Q: What is the target, and where does the binder sit on it?

A: It is a beta/gamma crystallin 'Greek key' domain-containing protein from the leotiomyceta fungi. The site consists mostly of loops, rich in aromatic side chains, prolines and glycines. All structures and binding effects here are computed, not measured, and reflect how a prediction model judges the interface.

Q: The target sequence is: MSSVVSVLIAPAAAASPGLYLCQNWGFNEQPNYCNKYAEPWGKCTTITDRFPTDARGVSSAGPDPGNWCTLYENERCTGAELQLYYPGYFDLKTVGWNDRAKSFNCAAL

The starting minibinder, with three helices and 81 residues, is: SKEKALEILKEIEILNQDFAKENKGPVGSIDYKKLQELYEEMYKLLKKAFDSTDDEKLKKRLEIRLDQAEVMIKRHKERNQ

Here is the predicted structure of the unmutated complex.
Amino acid sequence: MSSVVSVLIAPAAAASPGLYLCQNWGFNEQPNYCNKYAEPWGKCTTITDRFPTDARGVSSAGPDPGNWCTLYENERCTGAELQLYYPGYFDLKTVGWNDRAKSFNCAAL
Amino acid sequence: SKEKALEILKEIEILNQDFAKENKGPVGSIDYKKLQELYEEMYKLLKKAFDSTDDEKLKKRLEIRLDQAEVMIKRHKERNQ
């Protein structure tokens, strides 16, 4: 008689949408601005009302665990893309994306 | 195999969830040395997953995550030294 031992891996906590965007490098909230987005997965969200693509643009970006996000160069999720996984980029200059994002969407992992 | 790589990705997600629980609060309060350690551990696991599969779509997604981790490891090492 053979027994198959199944190892149950504890599931990750139930994931939910989450993306933290900041105008400043390093997610520094002062004197600048950050916003936590919890938009539904698959939804395209234009962000230029809070993050214009000038000195107040997105300079750091961090998805929550359990999801990943794409930043888009244009509104309505078009143009060049940058994929983000937790914990994200503390300085988008390091990948040439400082002050460039105009929209995003996220998806479950 | 693809299944092995996916198991490793689940391990990474558990690691990320545990880190997030331990490091709550304003982003500026994150311990950068612990953050560097997280990226270094993630890189090892991502590389293991990459080497475990021949699935081209999965390899491409893993490359994106590997590239992100490499950038962050280099950036955080400079900050911590």

That is our first parent sequence. One mutant pairs Glu13Leu with Ile14Met in helix 1. Glu13 hydrogen-bonds to the backbone of target Gly66, while Ile14 has no lasting target contact. Do these edits make the association less stable?

A: Yes, the predicted association is far less stable, with no reliable placement of the binder. Leucine's side chain cannot keep that hydrogen bond, which may matter, but the two edits are not separated here.

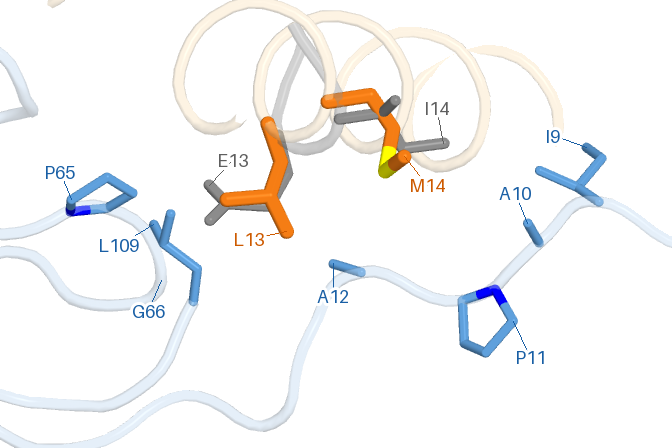
Glu13Leu and Ile14Met overlaid on the parent pose, with old side chains gray, new ones orange, and target residues, including Pro65, Gly66 and Leu109, blue. Dashes in these pictures mark polar contacts in a single prediction; some don't hold up in repeat predictions, and the text doesn't count them.

Q: Binder Arg61, in helix 3, only grazes target Trp68 and Tyr85. Would Arg61Tyr disrupt binding?

A: Yes, predicted binding is badly disrupted, and the bound arrangement becomes uncertain. Such faint contacts do not explain so large a loss.

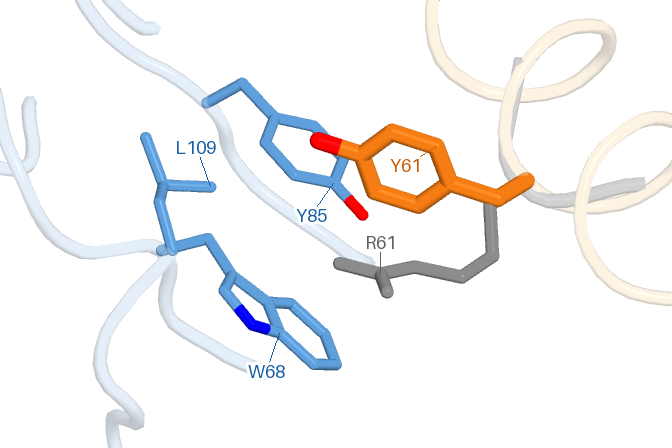
Arg61Tyr overlaid beside target Trp68, Tyr85 and Leu109.

Q: Glu13Thr replaces the partner of target Gly66, and Arg79Lys replaces a helix 3 residue resting on target Trp25. Is it true that together they would leave binding unaffected?

A: No, binding is expected to drop sharply, and no dependable pose emerges. Threonine may be too short to reach Gly66, though either edit could contribute.

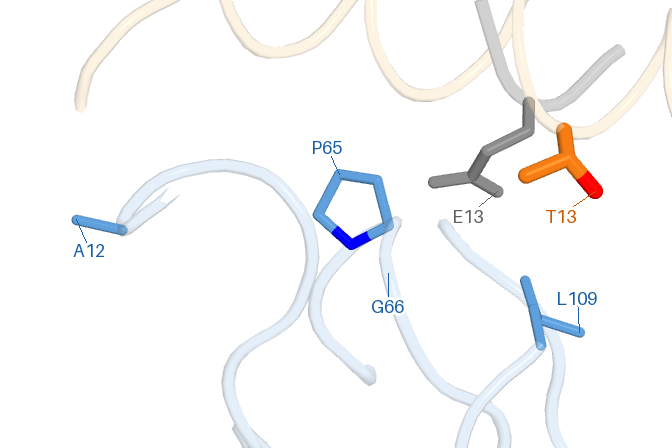
Glu13Thr near target Ala12, Pro65, Gly66 and Leu109.

Q: Back at binder Arg61, on the fringe of target Trp68 and Tyr85, evaluate the effect of Arg61Asp on affinity.

A: Predicted affinity decreases greatly, leaving no trustworthy contacts. Since tyrosine and aspartate both fare poorly, arginine's positive charge or flexible reach may matter.

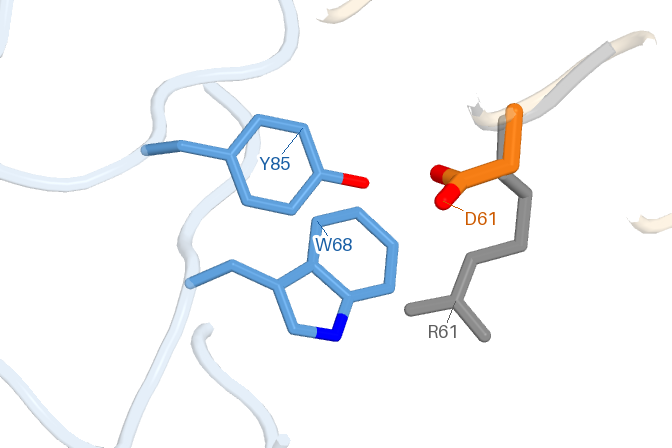
Arg61Asp overlaid beside target Trp68 and Tyr85.

Q: Ala20 in helix 1 nestles against target Pro65 and Tyr86. Tell me what Ala20Leu does to affinity.

A: It lowers predicted affinity greatly, and the binder's position is unresolved. Leucine is probably too bulky for the space beside those rings.

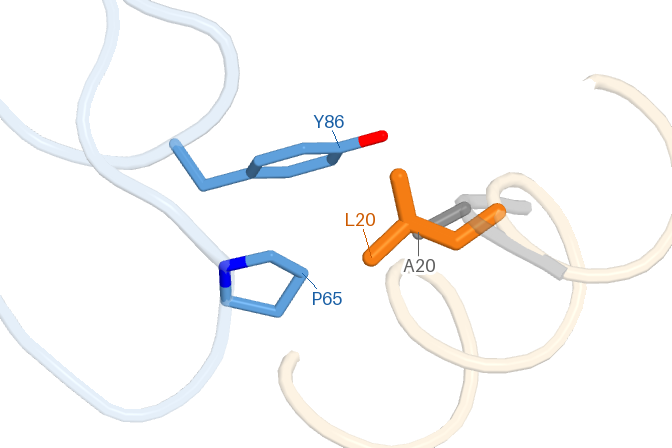
Ala20Leu overlaid against target Pro65 and Tyr86.

Q: Does Glu13Asn alone, replacing the side chain that bonds to target Gly66, help or hurt?

A: It hurts predicted binding. Asn13 loses the hydrogen bond and merely brushes target Leu109, while binder Ile64 comes off target Gln83. Asparagine is polar but probably lacks the reach.

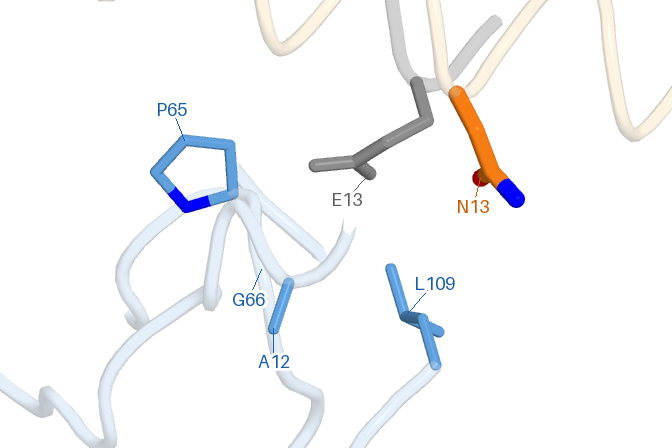
Glu13Asn with target Ala12, Pro65, Gly66 and Leu109.

Q: Ala20Gly removes the methyl group facing target Pro65 and Tyr86. Does it make the association less stable?

A: Yes, the modelled association is less stable, and its geometry is uncertain. Glycine likely gives up packing and loosens the helix. With leucine also losing, alanine seems well sized for this spot.

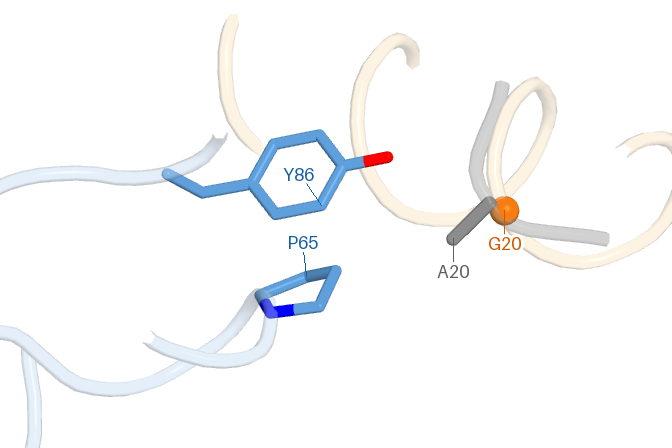
Ala20Gly overlaid against target Pro65 and Tyr86.

Q: Arg65 in helix 3 lies against target Tyr85. Would Arg65Glu disrupt binding?

A: Yes, severely in the prediction, which settles on no clear pose. Arginine's flat, positive end suits an aromatic ring, and a shorter, negative glutamate is probably a poor substitute.

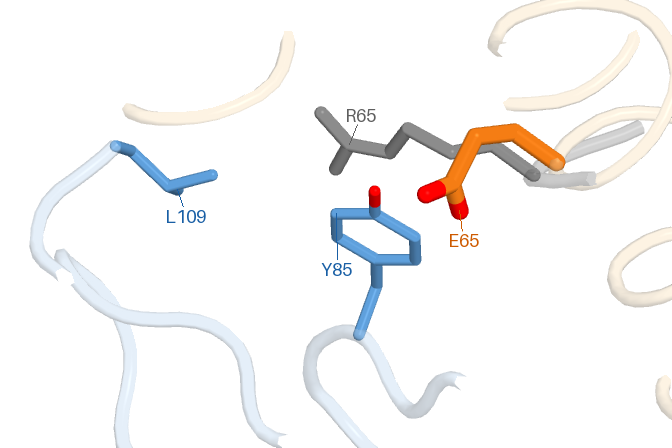
Arg65Glu overlaid near target Tyr85 and Leu109.

Q: The parent sequence is still the starting one. Its loop residue Val27 touches target Phe27 and Phe90, and its Arg79 touches target Trp25. Is it true that Val27Arg with Arg79Lys would leave binding unaffected?

A: No, predicted binding rises greatly, and this mutant becomes the parent sequence. Arg27 lies against target Tyr20, Phe27, Tyr86 and Phe90, hydrogen-bonds to the backbones of Gly62, Pro63 and Pro87, and forms a salt bridge with Asp64. Binder Lys79 has no persistent contact, and binder Tyr32 leaves target Phe90.

Arginine plausibly suits this pocket because its long stem can pass between rings while its charged tip meets carbonyls and an acid. This pair alone cannot assign the credit, however.

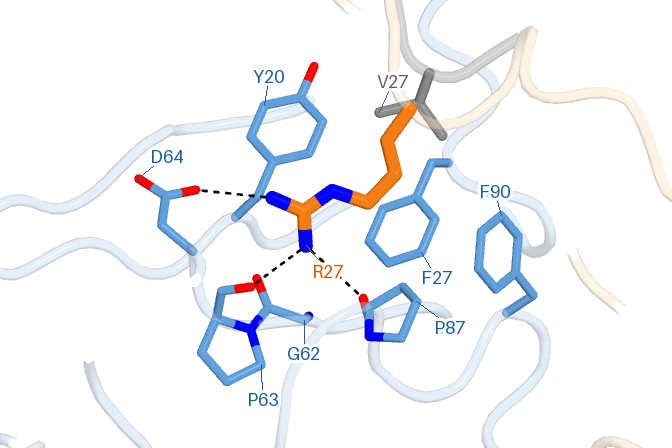
Val27Arg among target Tyr20, Phe27, Gly62, Pro63, Asp64, Pro87 and Phe90.

Q: Leu35 in helix 2 presses on target Pro87 and Phe90. Evaluate the effect of Leu35Ala on affinity.

A: Computed affinity decreases sharply. Ala35 keeps no stable contact, the binder shifts, and its Arg27 loses hydrogen bonds to target Pro63 and Pro87 along with its contact with Phe90. Leucine's bulk apparently supports the pose those interactions need.

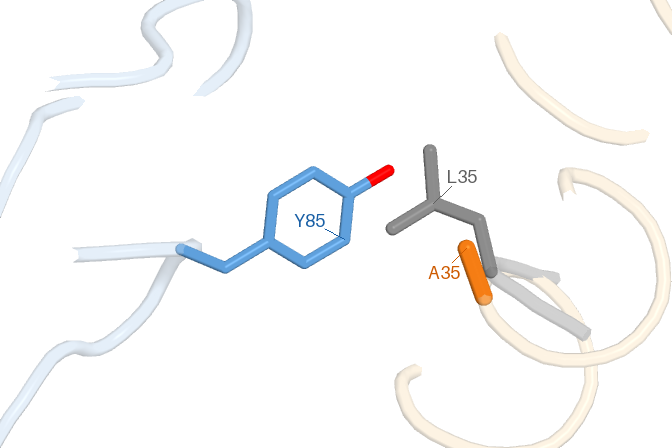
Leu35Ala near target Tyr85, with the old binder overlaid on the new pose.

Q: Met72 in helix 3 rests on target Tyr89 and Phe90. Does Met72Glu help or hurt?

A: It helps predicted binding and joins the parent sequence. Glu72 keeps both contacts and adds a hydrogen bond to the Phe90 backbone. Binder Gln68 now touches target Gly88, though binder Arg75 loses contact with target Asp91. Glutamate's stem probably preserves the packing while its tip satisfies a backbone amide.

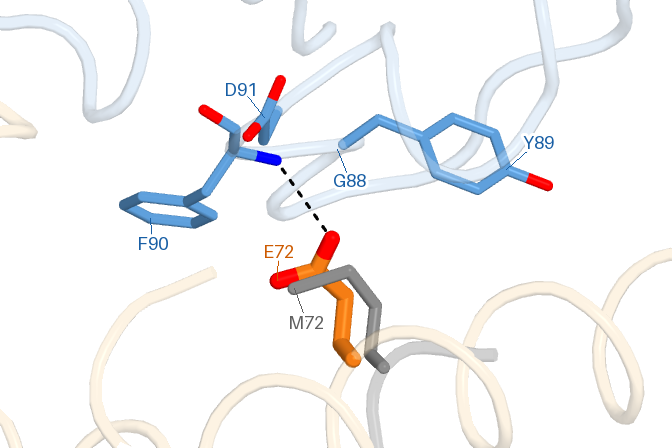
Met72Glu beside target Gly88, Tyr89, Phe90 and Asp91.

Q: Pro26 in the binder's loop touches target Glu29. Does Pro26Lys make the association less stable?

A: Yes, far less stable in the prediction, with no credible pose. Although lysine might seem a natural partner for glutamate, proline's rigidity may be needed to position neighbouring Arg27.

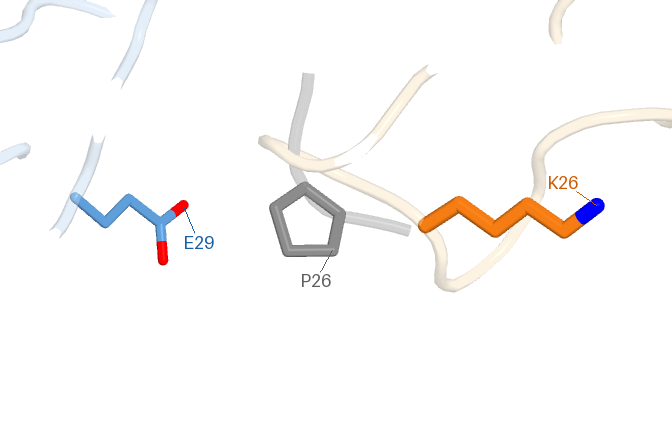
Pro26Lys overlaid near target Glu29.

Q: Val71 in helix 3 contacts target Tyr89 and Val95. Is it true that Val71Ala would leave binding unaffected?

A: Yes, predicted binding is essentially unaffected. Ala71 only skims target Tyr89, Thr94 and Val95, suggesting that close packing here adds little. The parent sequence keeps valine.

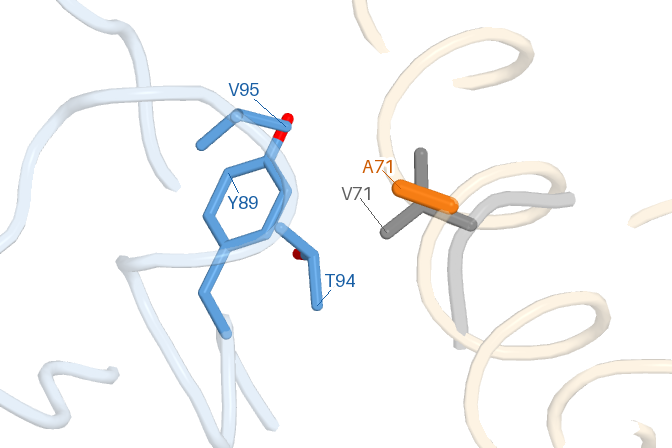
Val71Ala beside target Tyr89, Thr94 and Val95.

Q: Binder Arg27 reaches past the target's rings to its backbone and Asp64. Evaluate the effect of the reversal, Arg27Val, on affinity.

A: Predicted affinity decreases. Val27 touches only target Phe27. Binder Ile64 regains target Gln83 and binder Gln68 gains a hydrogen bond to the target's Gly88 backbone, apparently without compensating. This single edit supports a contribution from Arg27 itself, which stays.

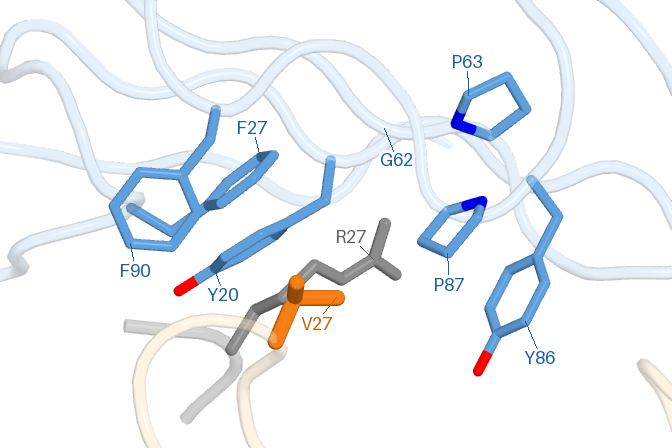
Arg27Val among target Tyr20, Phe27, Gly62, Pro63, Tyr86, Pro87 and Phe90.

Q: Gln81, at the binder's C-terminus, makes glancing contact with target Trp25. Tell me what Gln81Arg does to affinity.

A: It leaves predicted affinity about the same and is not carried forward. Arg81 meets Trp25 just as lightly, perhaps because the chain end is mobile.

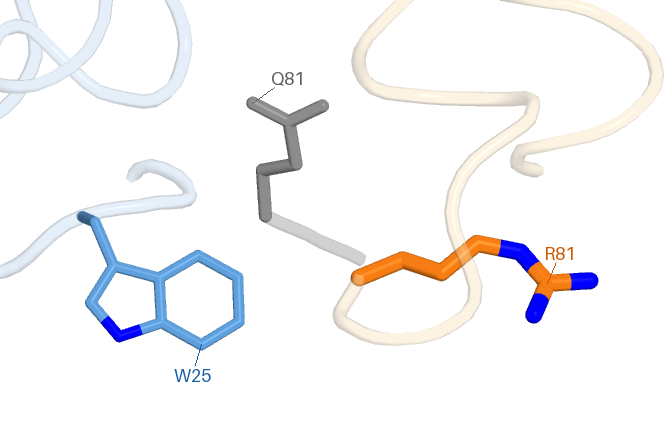
Gln81Arg near target Trp25, with the old binder overlaid on the new pose.

Q: Arg75 in helix 3 now leans on target Phe90. Does Arg75Phe help or hurt?

A: It helps modelled binding and enters the parent sequence. Phe75 fits against target Trp25, Phe90 and Asp91. Binder Tyr32 and His76 gain contact with Phe90, while binder Arg27 loses it. A ring probably fills this aromatic patch better than an arginine that no longer pairs with Asp91.

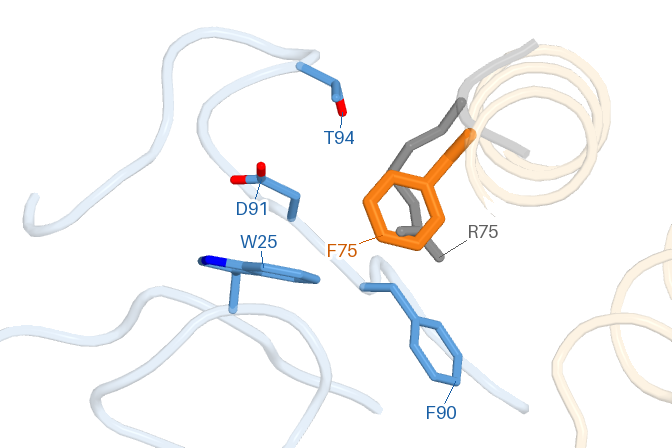
Arg75Phe with target Trp25, Phe90, Asp91 and Thr94.

Q: Tyr32 in helix 2 sits against target Phe90. Does Tyr32Phe make the association less stable?

A: No, predicted stability is about the same. Phe32 touches target Trp25 as well as Phe90, and the hydroxyl seems dispensable. The parent sequence retains tyrosine.

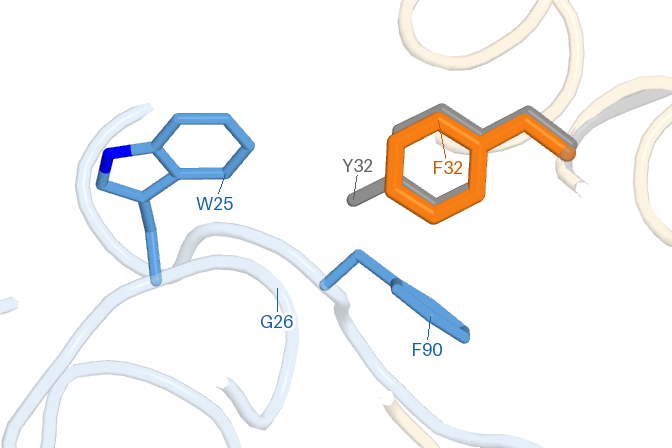
Tyr32Phe near target Trp25, Gly26 and Phe90.

Q: Which design ranks highest overall?

A: The one carrying Val27Arg, Met72Glu, Arg75Phe and Arg79Lys. It is predicted to bind far better than the start, with a confidently modelled interface.

Its sequence is: SKEKALEILKEIEILNQDFAKENKGPRGSIDYKKLQELYEEMYKLLKKAFDSTDDEKLKKRLEIRLDQAEVEIKFHKEKNQ

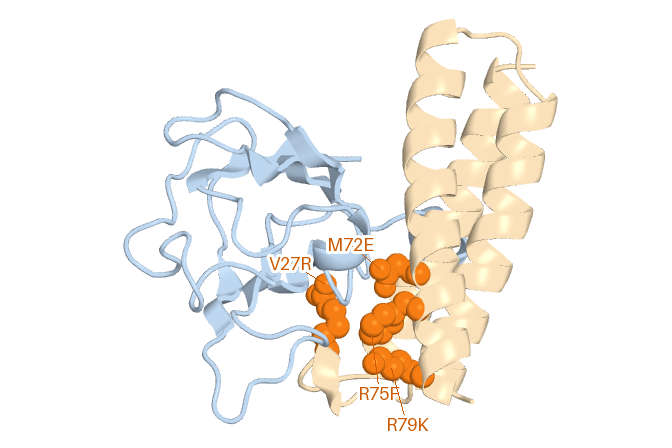
The whole final complex, with the target pale blue, the binder pale orange, and side chains that differ from the start as orange spheres.

Q: What does this target want from a binder?

A: The predictions favor side chains that cover its rings and hydrogen-bond to its loop backbones. On the binder, that means arginine at 27 reaching target Asp64 and nearby carbonyls, and glutamates at 13 and 72 meeting the backbones of target Gly66 and Phe90. They also favor an aromatic ring at 75 against target Trp25 and Phe90, leucine's bulk at 35 over Pro87 and Phe90, and a small alanine at 20 beside Pro65 and Tyr86. Binder Tyr39 and Gln68 add backbone hydrogen bonds, though no mutant tests them.

The predictions also favor keeping binder Pro26, Arg61 and Arg65, while positions 32, 71 and 81 tolerate the edits tried. They argue against shortening 13 or 35, putting leucine or glycine at 20, swapping the loop proline for lysine, and placing acids at 61 or 65.